Interviewer: What is the target, and where does the binder sit?

Designer: The target is HydD, a [NiFe] hydrogenase maturation protease from Campylobacter. The site is formed by several loops and the end of its C-terminal helix. Every structure and outcome here is a computed prediction, plausible but not verified by measurement.

Interviewer: The target sequence is: MRVLILGVGNVMFADEGVGVHFVKMIENNFKFNSKEHNLKFVDGGTLANHLTPIMADSDYLIVVDCIDADGGQIGDVYFFDFEDMPKSINWSGSAHEVEMLQTIEMMDLVGDRPQTKIIGVIPRRIVPMSFELSDEIKKSTNLMEKIILKELSNLGFSYERIDDKGVQDMADEWKKEQF

The 76-residue starting minibinder is: MSEKERLENILFYFKSFLDWLERKVDAINGELDYDLIYSQSKTFEELEAALDLISEKFPDNEETQNAVQFFLDLIN

The predicted pose of the binder on its target:
């Protein structure tokens, strides 16, 4: 199986970038091995015109993004199969999210959609041109890490922690690389 | 990095800021033409003029002022 971990969100908008930075953090901190499966980590937080071919090249997809949810609180973490998406879940409607959802719909119509899971977190702060993640979001990445490590283990990956950087370290490194 | 590459990188992020401004700050009143602003911001001088205009139009919006200052710092 080709397993894809896709971070989505606008990294220029504080907490909205957490999906991208979280995926980078997992890739940085862990070494994964499987006899049967391939694993790829993708930054989907850049301009969205490339998500479709990346998603089409996968059999199993985990998307990490910010969401909103009726009755949810800031920092709440959700993990669900895309087919079983709770009706209370609301997407922001960003260009990357729209492209992702349209790609999933197209692949579903032709019967070639990867099995798709969502790790979602409710953000506190979405403000332009900021790389500071809220304390709530930084705390929530601990639970998100447990979820994704358990899911990859259930798929047959072994893993070893090789570093201990935080999600804010990834955001700071991203800013330095761009500016 | 060339000044042309630096400008192109800044304009890339400026587009994202304009999209946010249109949808989140200026959604009701439509005070500015964001396609026009972007099309006319092709030099550092033009970008600075666009940032000054945005700052003048939304003087009480802290997030807008902070983002304007972010870009002004990149230019200078």
């Amino acid at each position: 199986m080709r397993v894809l971990i896709l971070g989505v969100g606008n990294v220029m908008f504080a907490d909205e970038g957490v999906g991208v930075h979280f995926v980078k953090m997992i890739e940085n901190n862990f070494k994964f091995n499987s006899k049967e499966h391939n694993l790829k980590f993708v930054d989907g937080g850049t301009l969205a015109n490339h998500l479709t071919p990346i998603m089409a090249d996968s059999d199993y997809l985990i998307v990490v993004d910010c969401i909103d949810a009726d009755g949810g609180q800031i920092g709440d973490v959700y993990f669900f199969d895309f087919e079983d998406m709770p009706k209370s879940i609301n997407w922001s409607g960003s260009a990357h999210e729209v492209e992702m959802l349209q790609t999933i719909e197209m692949m579903d119509l032709v019967g070639d959609r990867p099995q798709t899971k969502i790790i979602g977190v409710i953000p506190r702060r979405i403000v332009p041109m900021s790389f500071e993640l809220s304390d709530e979001i930084k705390k929530s990445t601990n639970l998100m890490e447990k979820i994704i490590l358990k899911e990859l283990s259930n798929l047959g990956f072994s893993y070893e922690r090789i570093d201990d950087k935080g999600v804010q370290d990834m955001a700071d490194e991203w800013k330095k690389e761009q500016f | 990095m060339s000044e042309k590459e630096r400008l192109e990188n800044i304009l890339f992020y400026f587009k994202s800021f304009l999209d946010w401004l249109e949808r989140k700050v200026d959604a009701i009143n439509g005070e500015l033409d964001y396609d026009l602003i972007y099309s006319q911001s092709k030099t550092f001088e033009e970008l600075e003029a666009a940032l000054d205009l945005i700052s003048e139009k939304f003087p009480d919006n802290e997030e807008t002022q902070n983002a304007v200052q972010f870009f002004l710092d990149l230019i200078n």

How do they meet?

Designer: On binder helix 1, Y13 touches target M12, W174 and F179 and hydrogen-bonds to Q178, while binder F17 and W20 rest on target P128. Helix 4 lays E63, A67, F70, F71 and L74 across the target's V127 to F131 loop and F179.

Interviewer: The start is our working design. How does the first step, E63R+A67S+L74F, affect the bound state?

Designer: It is predicted to be destabilised. The original residues touch target V127, the P128 and M129 pair, and F179, respectively. The variant has no reliable pose, and no single replacement can be blamed.

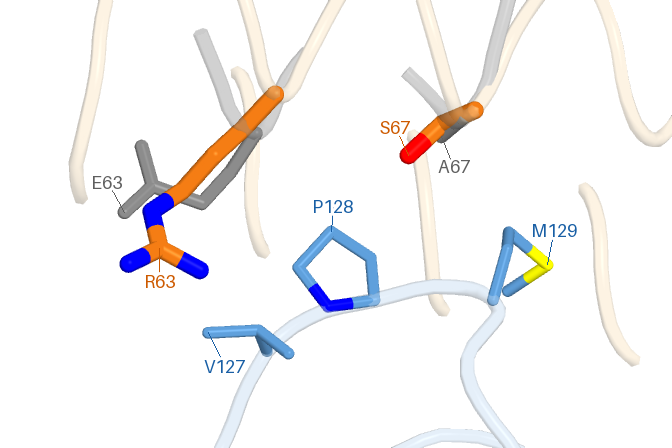
E63R and A67S near target V127, P128 and M129, with old side chains gray, new ones orange and target residues blue. In every panel, a dashed line is a polar contact in that particular model; the text follows the consensus of the predictions, so the two can differ.

Interviewer: Is F70E+F71L likely to strengthen binding?

Designer: No, the prediction is weaker binding. Binder F70 sits among target M12, M129, F131 and F179, and binder F71 also touches that M129. The new pose is uncertain, but a charge probably suits this nonpolar patch poorly.

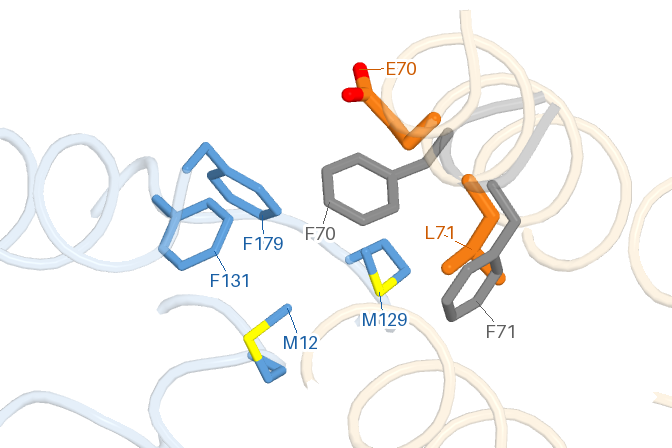
F70E and F71L with target M12, M129, F131 and F179.

Interviewer: Which direction does binding move with A67T?

Designer: Sharply downward in the model, with no dependable placement. Alanine's methyl lies against target P128 and M129, where branched threonine may not fit.

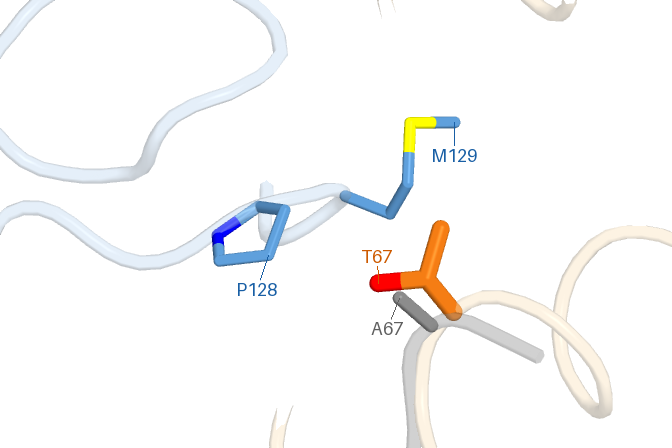
A67T beside target P128 and M129.

Interviewer: Does Y13L+E63V compromise binding relative to the working design?

Designer: Yes, predicted binding suffers greatly. Leucine cannot make tyrosine's hydrogen bond to target Q178, and valine, a poorer helix former, replaces the glutamate touching target V127. The pose is unresolved, and this step cannot separate the effects.

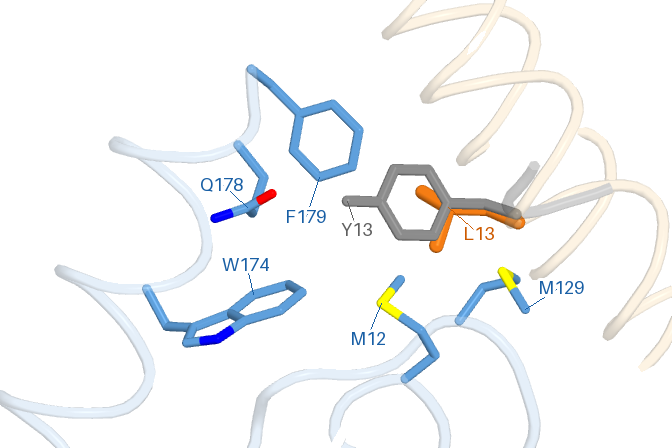
Y13L with target M12, M129, W174, Q178 and F179.

Interviewer: Does S16E+E63D tend to improve or spoil binding?

Designer: It is predicted to improve it, so both replacements enter the working design. Binder S16 only grazes target N10 and F13, whereas the longer glutamate hydrogen-bonds to the former and rests on the latter. Binder D63 keeps the contact with target V127. The added reach plausibly helps, though neither replacement is isolated.

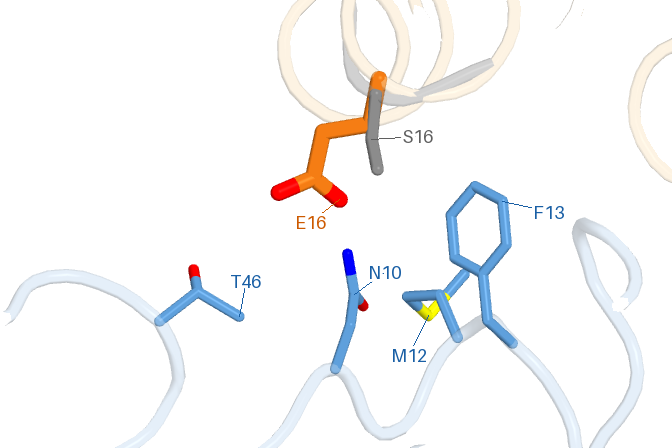
S16E near target N10, M12 and F13.

Interviewer: With F17W, does the binder hold on any differently?

Designer: Yes, its modelled hold loosens. Tryptophan keeps target P128 and adds M129, and binder N9 gains hydrogen bonds to target Q178. Those gains leave the decline unexplained.

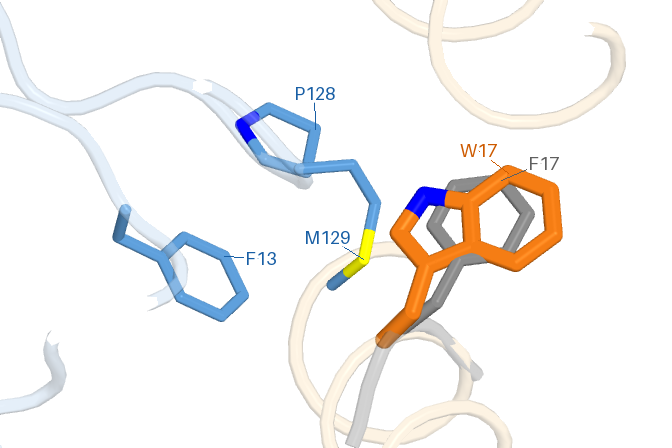
F17W with target F13, P128 and M129.

Interviewer: What does E16I+A67W do to the bound state?

Designer: It is strongly destabilised in the prediction. Isoleucine loses the hydrogen bond to target N10, and tryptophan reaches target M12 and F13. The binder shifts, gaining contacts at target Q178 and F179, while its F17, D63 and F70 leave target P128, V127 and F179, respectively. The bulky ring may be prying it out of place.

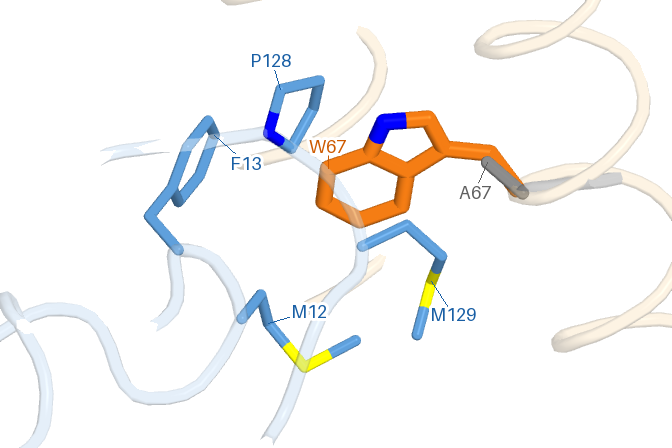
A67W near target M12, F13, P128 and M129, with the old binder laid onto the new pose.

Interviewer: Is Y13E+E16K+L74V likely to strengthen binding?

Designer: No, it is expected to weaken it. Binder E13 keeps target M12 but loses F179 and Q178, and lysine drops the bond to target N10. Valine still reaches target F179. Any of these changes could contribute.

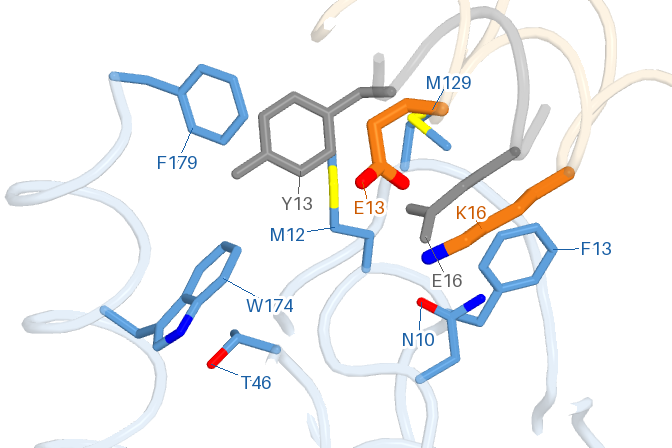
Y13E and E16K with target N10, M12, F13 and F179.

Interviewer: Which way does binding move with F70L?

Designer: Steeply downward, by prediction, and the pose becomes unreliable. Leucine is still nonpolar, so the patch of target M12, M129, F131 and F179 seems to need phenylalanine's broad ring.

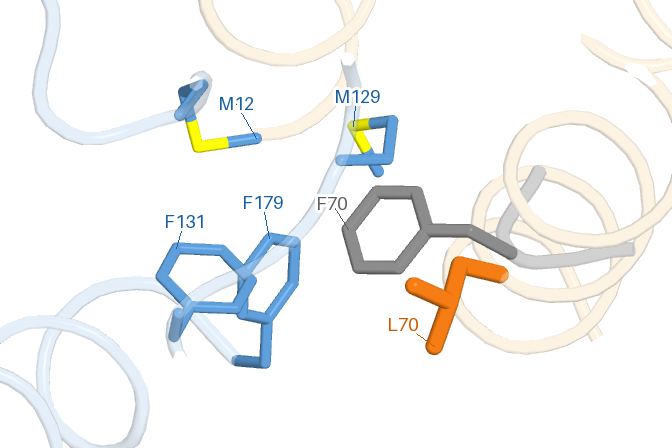
F70L among target M12, M129, F131 and F179.

Interviewer: Does A67Y compromise binding?

Designer: Yes, severely in the model, which finds no convincing placement. Every larger residue here has been part of a losing variant, suggesting little room against target P128 and M129.

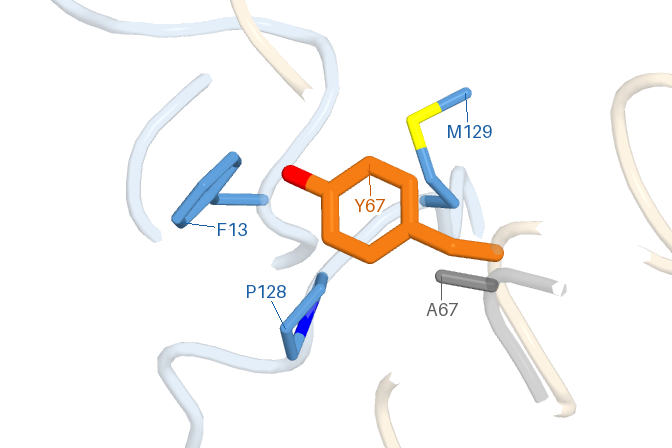
A67Y beside target F13, P128 and M129.

Interviewer: Does E16Y+K24Q+F71W tend to improve or spoil binding?

Designer: It is predicted to spoil it. Tyrosine merely brushes target N10, losing the hydrogen bond, and binder F17 leaves target P128. That may outweigh gains such as tryptophan touching target M12. Binder position 24 makes no lasting contact either way.

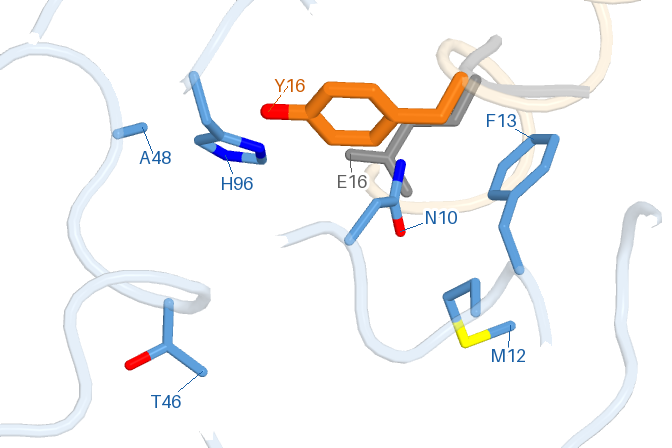
E16Y near target N10, F13 and H96.

Interviewer: With Y13L alone, does the binder hold on differently?

Designer: Yes, it is predicted to hold better, and the working design takes it. Leucine gives up the bond to target Q178 but keeps M12 and F179 and adds M129, apparently suiting these nonpolar neighbours. Binder D63 also gains a salt bridge to target R125. The earlier Y13L+E63V loss may therefore reflect the valine or the different background.

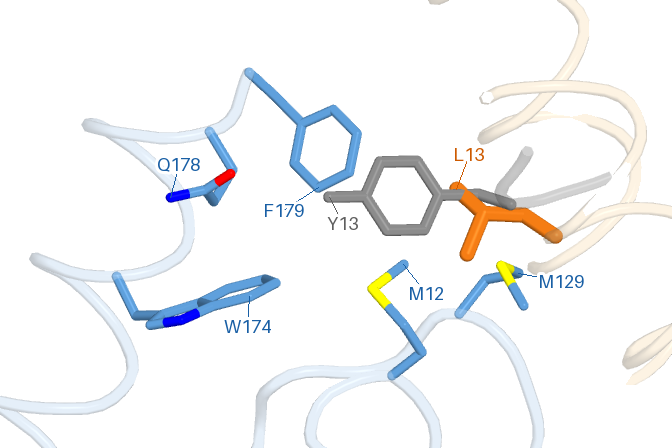
Y13L among target M12, M129, Q178 and F179.

Interviewer: How would you characterise the impact of L13E on the bound state?

Designer: The model has it greatly destabilised. Glutamate retains target M12 but loses M129 and F179, and binder E16 loses its bond to target N10. Burying a charge here is probably costly.

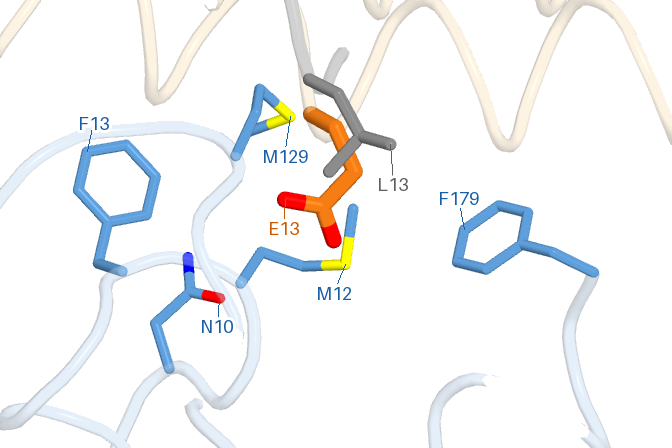
L13E with target N10, M12, M129 and F179.

Interviewer: Is F71I likely to strengthen binding?

Designer: No, computed binding weakens. Both side chains touch target M129, so the contacts give no reason, though an aromatic ring may fit against methionine better.

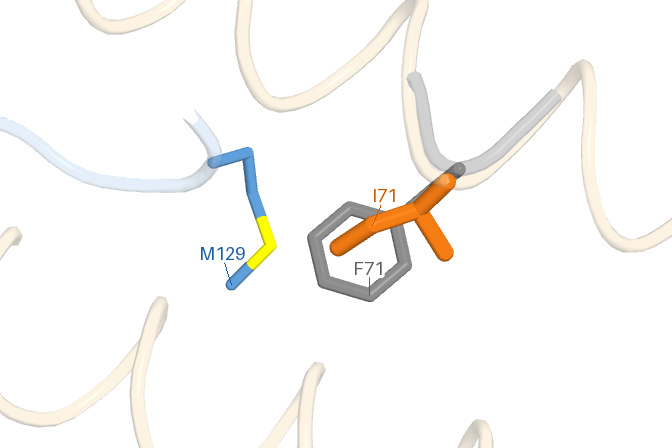
F71I beside target M129.

Interviewer: Which direction does binding move with F17W, now that the binder carries L13?

Designer: Far downward in the prediction. Phenylalanine rests on target P128, while tryptophan yields no trustworthy pose. Losing in both backgrounds suggests that the larger ring fits poorly.

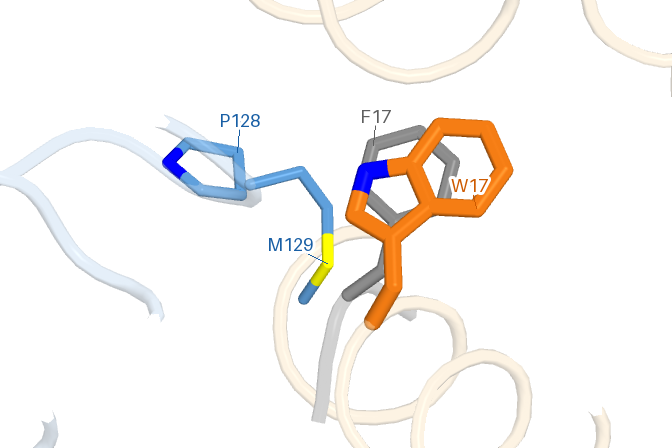
F17W next to target P128 and M129.

Interviewer: Does N9R+L13A+D52S compromise binding relative to the working design?

Designer: No, it is a predicted improvement, and all three are kept. Binder N9 has no stable contact, but arginine lies along target Q178 and hydrogen-bonds to the backbone of E177 and Q178. Its positive charge should suit the exposed carbonyls at a helix end. Alanine keeps target M12 and F179 while losing M129, and binder position 52 stays off the interface.

Elsewhere, binder F12 and E16 gain target M12 as binder F70 leaves it. Binder E16 also leaves target F13, and the salt bridge to target R125 goes. Arginine is a plausible contributor, but no variant isolates it.

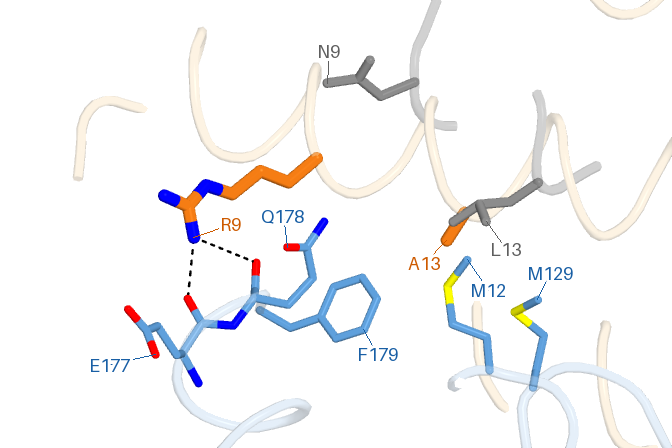
L13A and N9R with target M12, M129, E177, Q178 and F179.

Interviewer: Which design is best overall?

Designer: This one, carrying N9R+Y13A+S16E+D52S+E63D relative to the start. It is predicted to bind far better, with a confidently modelled interface. Its sequence is: MSEKERLERILFAFKEFLDWLERKVDAINGELDYDLIYSQSKTFEELEAALSLISEKFPDNEDTQNAVQFFLDLIN

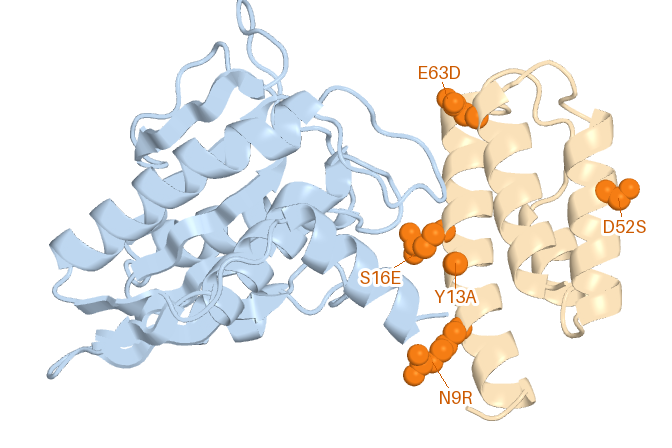
The final complex, with the target pale blue, the binder pale orange and side chains that differ from the start as orange spheres.

Interviewer: What does this target want from a binder?

Designer: The predictions favor a closely fitted nonpolar core. That means phenylalanine at binder position 17 against target P128, at 70 against target M129, F131 and F179, and at 71 against target M129, with a small alanine at 67. Binder position 13 suits leucine or, in the final combination, alanine against target M12 and F179. Binder W20 and L74 also make contact, but neither is varied alone.

At the rim, the favored design has binder E16 bonding to target N10, R9 reaching the target's helix end and D63 beside target V127, although each arrives with other replacements. The predictions argue against negative charge at binder positions 13 and 70, anything larger at 67, tryptophan at 17, and aliphatic side chains in place of the rings at 70 and 71.